# Fitting a minibinder to a prolyl isomerase

How does a small protein grip a surface made of loops and a few strand residues, where oily side chains sit among charges and exposed backbone? Covering the oily groups is favorable, but each polar group taken away from water needs a new partner. That is the problem at this site on a peptidyl-prolyl cis-trans isomerase.

The target sequence is: MTVDLSKKYSATIKTNHGDIEVDLHAERSPQTVNNFVFLARDGFYDGVIFHRVIEDFMIQGGDPTGSGMGGPGYKFRDELEGEGDYSRGTLAMANAGPNTNGSQFFIMHKDVGLPHSYTIFGSVTDGLDVVDSIASSDTDGNDRPRDEVKISTIEIDEA

The 64-residue starting binder is: MIEIIKVTEEEFSKMVKSDDFQVYDIKRDGEAVIMKFFYKGKKYYLKADSLEDFEELLEKYVNR

This is the structural model for those sequences.
Amino acid sequence: MTVDLSKKYSATIKTNHGDIEVDLHAERSPQTVNNFVFLARDGFYDGVIFHRVIEDFMIQGGDPTGSGMGGPGYKFRDELEGEGDYSRGTLAMANAGPNTNGSQFFIMHKDVGLPHSYTIFGSVTDGLDVVDSIASSDTDGNDRPRDEVKISTIEIDEA
Amino acid sequence: MIEIIKVTEEEFSKMVKSDDFQVYDIKRDGEAVIMKFFYKGKKYYLKADSLEDFEELLEKYVNR
Repeated sequence: MTVDLSKKYSATIKTNHGDIEVDLHAERSPQTVNNFVFLARDGFYDGVIFHRVIEDFMIQGGDPTGSGMGGPGYKFRDELEGEGDYSRGTLAMANAGPNTNGSQFFIMHKDVGLPHSYTIFGSVTDGLDVVDSIASSDTDGNDRPRDEVKISTIEIDEA
Repeated sequence: MIEIIKVTEEEFSKMVKSDDFQVYDIKRDGEAVIMKFFYKGKKYYLKADSLEDFEELLEKYVNR
């Protein structure tokens, strides 16, 4: 683990719809934040799309293949301590079952009472209008935006 | 291929409260929403007729 729990971590997710600024909950989900920070600094998310968007639910991305089946080549444990509050602007990790976190994440568009099955690791501090813009994208039958929504880069800030 | 077992609303209500329950996929099928989950090592799914119905089911059984 390389994140310093005495520091405050935040990120700017820069997209072709605008910037989404997020607080990263390193105290709550240290392994998950460490993974996200590492991948972001490595440029892993550069050019990665939001491949799955459901208005009034969430926007999902972070798969470098864009297929929904990709990841960073490893998996790590869930961090489900605390409350499972999936409110608008919550960042959580997508998974394929227990302890299968990789790189895919989603941002809640609306409050949805999901079961506490997804590691919560951040929250939007600015740019909910950008989340709304992405969430309102025209989608195909697989919830993929017809006009591609692309992350140009994710910038990490430490304080 | 592992078969995914459809559950009734009543079955879901009993499974969702278990420590052995974990959602792993939520997807649209037309207007419908399909939530796939593990329960005691087996794969199941719950189908709601719409996103609104899905949210109502969650409100009723998860966040009451």

Every structure here is computed, and every binding outcome is inferred from those models rather than measured. Each step mutates the parent sequence, meaning the best design so far, and is compared with it.

## 1. Y24→V

Binder Y24 lies in the first strand, with unknown contacts because the starting design cannot be placed reliably on the target. How does binding shift, if at all, with Y24→V? The prediction shifts downward, so tyrosine stays. The mutant's placement is also uncertain, leaving no contacts to explain the drop.

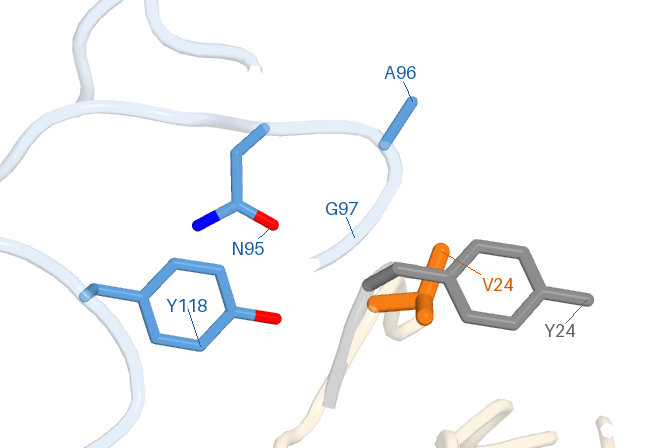
Y24→V near target N95, A96, G97 and Y118, with the old side chain gray, the new one orange and target residues blue. Throughout, dashed lines are the polar contacts of just the one model drawn; only those that persist from model to model count as bonds in the text.

## 2. Q22→H

Binder Q22, on the same strand, likewise has no assignable partners. In which direction does Q22→H push predicted binding? Upward, and the mutation joins the parent sequence.

The binder now has a defined position. Its H22 rests against target G97, P98 and S117, and hydrogen-bonds to D78 and the S117 backbone. A flat ring with polar nitrogens plausibly suits this mix of proline surface and hydrogen-bonding groups.

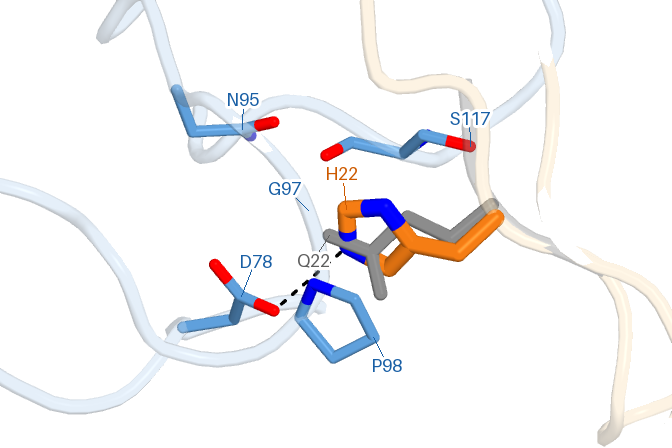
Q22→H with target D78, N95, G97, P98 and S117.

## 3. V62→Y

V62, in the binder's second helix, touches target P115. Is V62→Y worth pursuing? No, it is predicted to bind worse, and valine stays.

Tyrosine contacts target L114 and P115 and hydrogen-bonds to the H116 backbone. Among other shifts, binder V16 loses target P115, and binder L58 trades target G113 for P115. The larger ring may disturb its neighbors' fit.

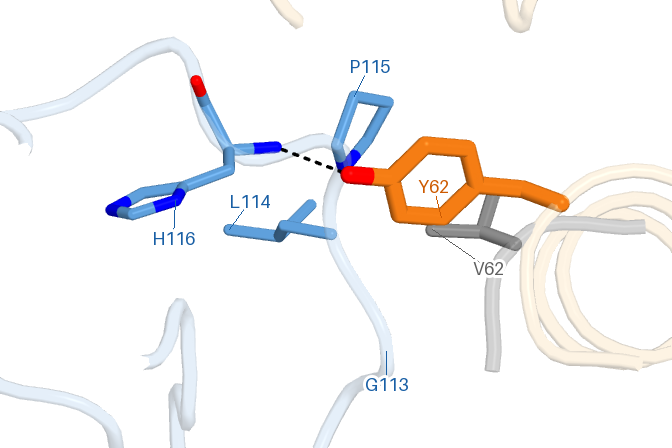
V62→Y beside target G113, L114, P115 and H116.

## 4. V23→W

V23, in the binder's first strand, meets target P115, S117 and Y118, and its backbone hydrogen-bonds to S117. How does V23→W alter the interaction? The modelled interaction is greatly diminished, and the mutation is dropped. The binder no longer docks convincingly, suggesting that the bulky indole has no room here.

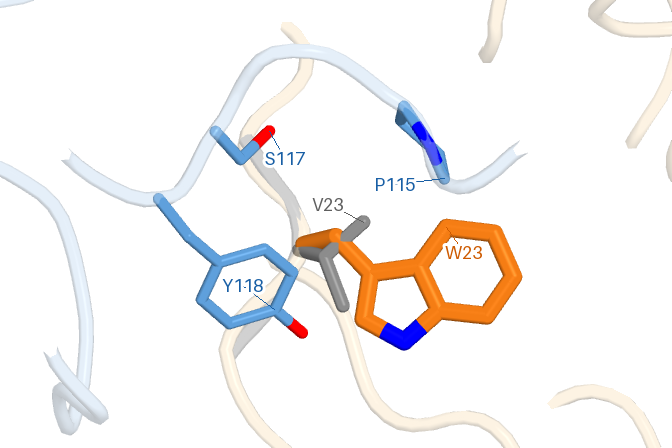
V23→W with target P115, S117 and Y118.

## 5. V23→A

Binder V23 still sits against target P115, S117 and Y118. Does V23→A leave affinity intact? No, predicted affinity actually rises sharply, and alanine is carried forward.

A23 keeps contact with target P115 and Y118, along with the backbone bond to S117. Next door, binder Y24 gains target N95 and G97 and a backbone hydrogen bond to Y118. A lone methyl group probably lets the strand settle closer.

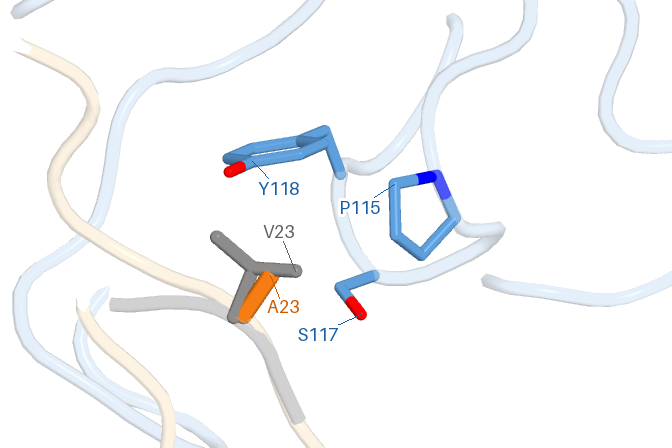
V23→A with target P115, S117 and Y118.

## 6. E59→D

Binder E59, in the second helix, has no lasting target partner. How does E59→D shift binding, if at all? The prediction hardly shifts, so the parent sequence stands. Aspartate finds no partner either, and binder N63 stops nestling against target G113 at little apparent cost.

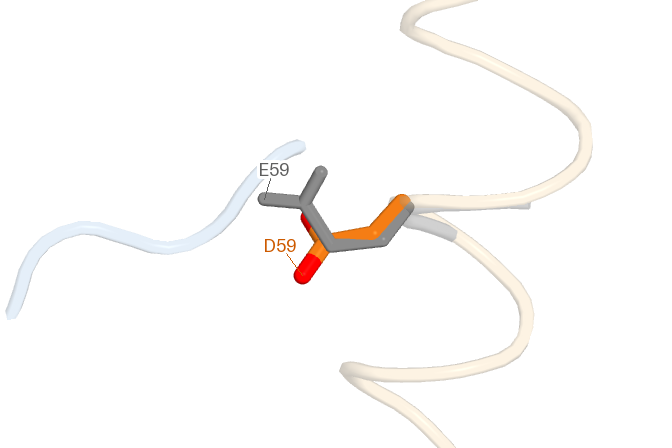
E59→D, with no target residue near enough to draw.

## 7. L58→V

L58, on the same binder helix, leans on target G113 and L114. Which way does L58→V push binding? Downward in the model, so leucine stays.

Valine reaches only G113, while binder Y24 and N63 lose packing against target G97 and G113, respectively. It is probably too short, and its branching near the backbone is also less suited to a helix.

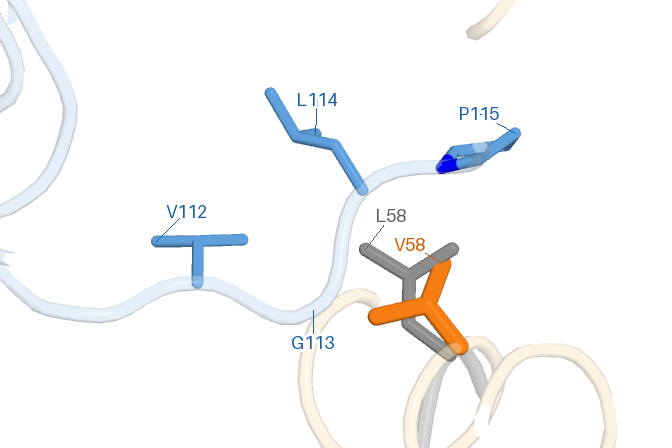
L58→V beside target V112, G113, L114 and P115.

## 8. D20→E and E55→K

Binder D20 lies in a loop without a regular target contact, while E55, in the second helix, forms a salt bridge with target K110. Is the variant with D20→E and E55→K worth pursuing? Yes, it is predicted to bind better, and both mutations enter the parent sequence.

E20 stays unengaged. K55 gives up the salt bridge, but hydrogen-bonds to the target's D56 backbone and lies against V112. Binder V16 regains target P115, while binder F54 and N63 lose target L114 and G113, respectively. Lysine's long, amine-tipped chain may suit this spot, but neither mutation is tested alone.

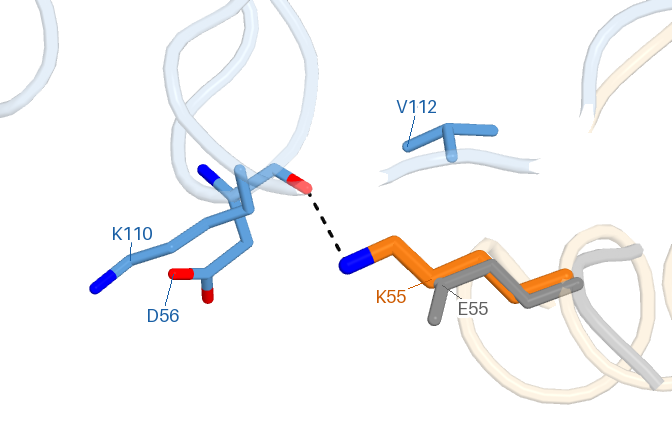
E55→K with target D56, K110 and V112.

## 9. R28→K and L58→V

R28, in the binder's first strand, contacts target I54 and D143, and binder L58 spans target G113 and L114. How do R28→K and L58→V alter the interaction? It is predicted to weaken, and neither is kept.

Lysine retains only I54, and valine only G113. L58→V was already unfavorable alone, so lysine's share of the loss is unclear.

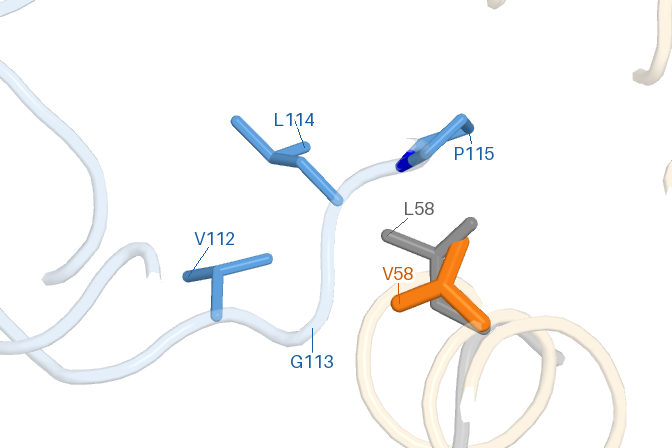
L58→V near target V112, G113, L114 and P115.

## 10. L51→N and L58→F

In the binder's second helix, L51 covers target D56 and F57, while L58 covers target G113 and L114. Do L51→N and L58→F leave affinity intact? No, computed affinity drops steeply, and both leucines stay.

No dependable binding arrangement emerges. Polar asparagine may be a poor partner for target F57, or phenylalanine may crowd the target loop, but this pair cannot separate the two effects.

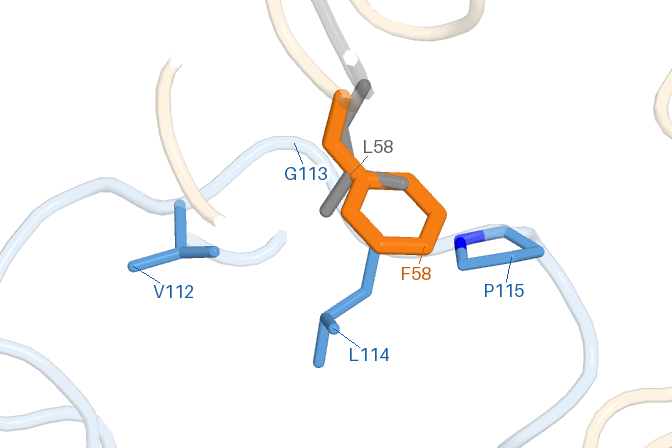
L58→F near target V112, G113, L114 and P115.

## 11. A23→M

Binder A23 touches target P115 and Y118, with a backbone bond to S117. How does binding shift with A23→M? It shifts downward in the prediction, so alanine remains.

Methionine keeps P115 and the S117 bond but loses Y118. Despite some gains elsewhere, binder Y24 loses target N95 and its Y118 bond, and binder M35 loses target P115. As with valine and tryptophan, extra bulk seems to hinder the strand's approach.

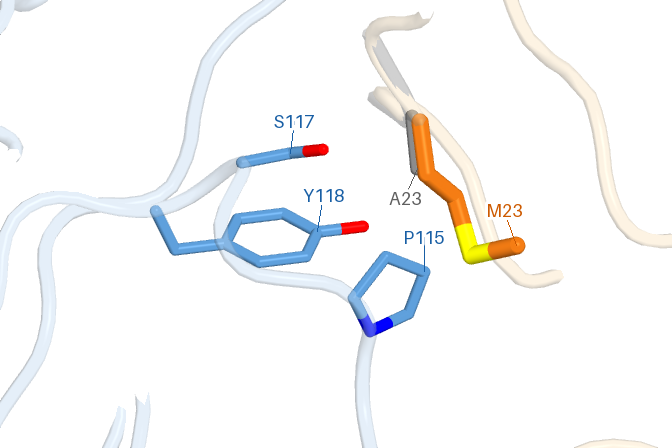
A23→M with target P115, S117 and Y118.

## 12. E59→D

In the current parent sequence, binder E59 just grazes target G113. In which direction does E59→D push binding now? Nowhere much: the prediction stays put, and glutamate is retained. Aspartate loses that faint contact while binder N63 picks up G113, suggesting a peripheral position.

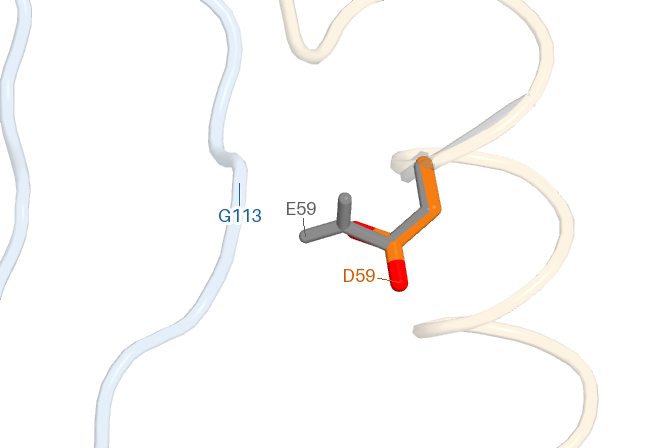
E59→D near target G113.

## 13. F21→W

F21, in the binder's first strand, lies against target P115. Is F21→W worth pursuing? No, it is expected to bind far worse and is discarded.

Tryptophan still touches P115, while binder V16 loses that proline and binder N63 gains target G113. The larger ring may fit awkwardly, though these modest changes do not explain so large a drop.

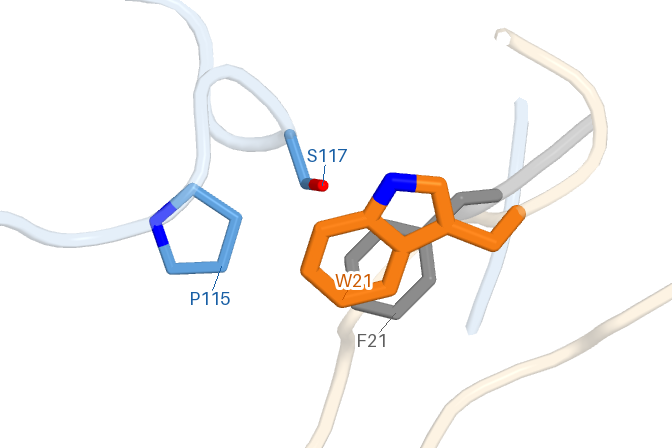
F21→W with target P115 and S117.

## 14. D29→E

Binder D29, in the first strand, makes no persistent target contact. How does D29→E alter the interaction? It leaves the modelled interaction essentially unaltered and is not adopted. Glutamate also stays free, which may explain the tolerance. Binder N63 gains packing and a hydrogen bond with target G113, to no evident benefit.

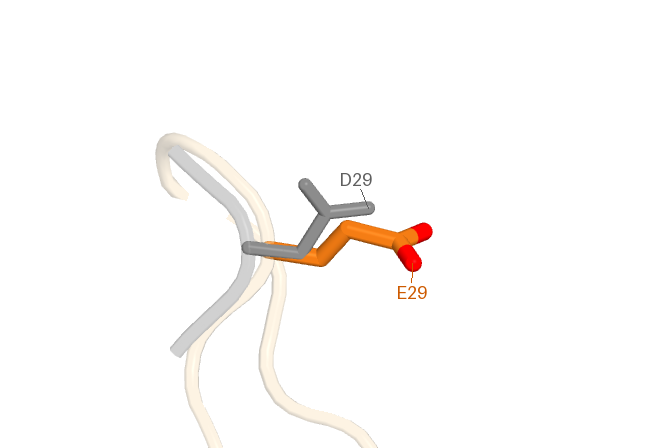
D29→E, with no target residue close enough to show.

## 15. K27→Y

K27, on the same binder strand, only brushes target R52. Does K27→Y leave affinity intact? Yes, predicted affinity is about the same, and the parent sequence stands. Tyrosine meets R52 just as lightly, so neither side chain seems to contribute much.

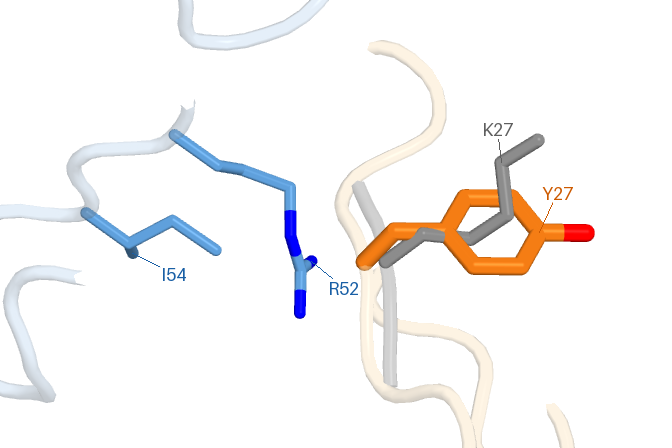
K27→Y near target R52 and I54.

## 16. K14→E and E59→D

Binder K14, in the first helix, has no consistent target partner, and binder E59 skims target G113. Are K14→E and E59→D worth pursuing together? Not for binding, which is predicted to be about unchanged, so neither is kept. E14 remains unengaged and D59 still skims G113, probably leaving both too peripheral to matter.

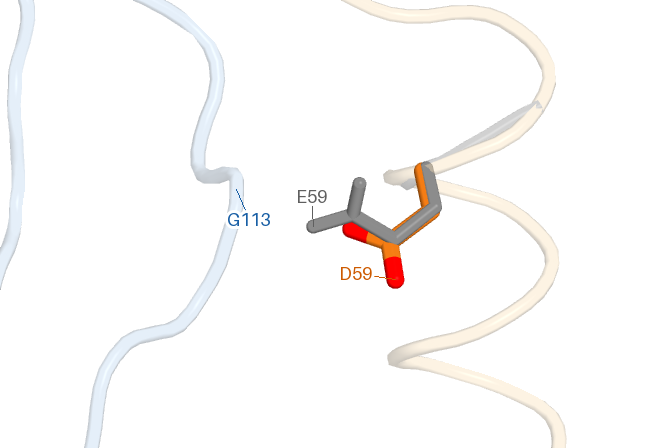
E59→D beside target G113.

## What this target wants

The best design carries D20→E, Q22→H, V23→A and E55→K. It is predicted to bind far better than the start, with a confidently modelled interface.

Its sequence is: MIEIIKVTEEEFSKMVKSDEFHAYDIKRDGEAVIMKFFYKGKKYYLKADSLEDFKELLEKYVNR

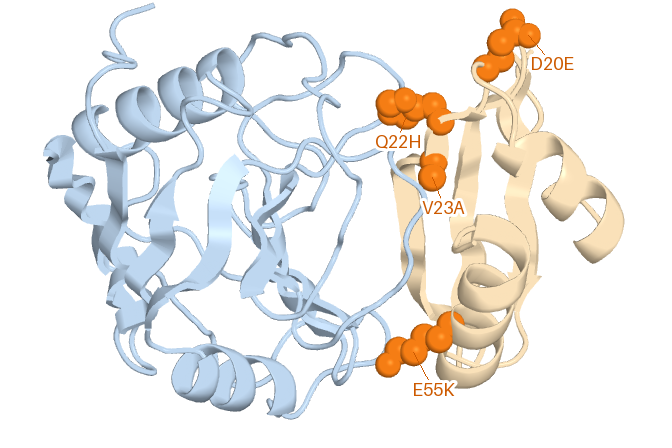
The final complex, with the target pale blue, the binder pale orange and side chains that differ from the start as orange spheres.

The predictions favor a binder strand lying close enough for its backbone at A23, Y24 and I26 to hydrogen-bond to target S117, Y118 and R52, respectively. They prefer tiny alanine at binder position 23, histidine's polar ring at 22 and phenylalanine over tryptophan at 21. Binder Y24 and F38 lay aromatic rings along the target loop from N95 to P98, and binder R28 reaches target I54 and D143.

Target P115 is the hydrophobic hub, surrounded by binder V16, F21, A23, M35 and V62. On the binder's second helix, the models favor leucine's reach at 58 and compact valine at 62. They also support L51 and K55, although both were tested only in paired mutations.

The predictions argue against adding bulk at binder positions 21, 23 or 62, or shortening 58, while the changes tried at 14, 27, 29 and 59 make little difference. Around the target's P115, they favor side chains that leave their neighbors room to fit.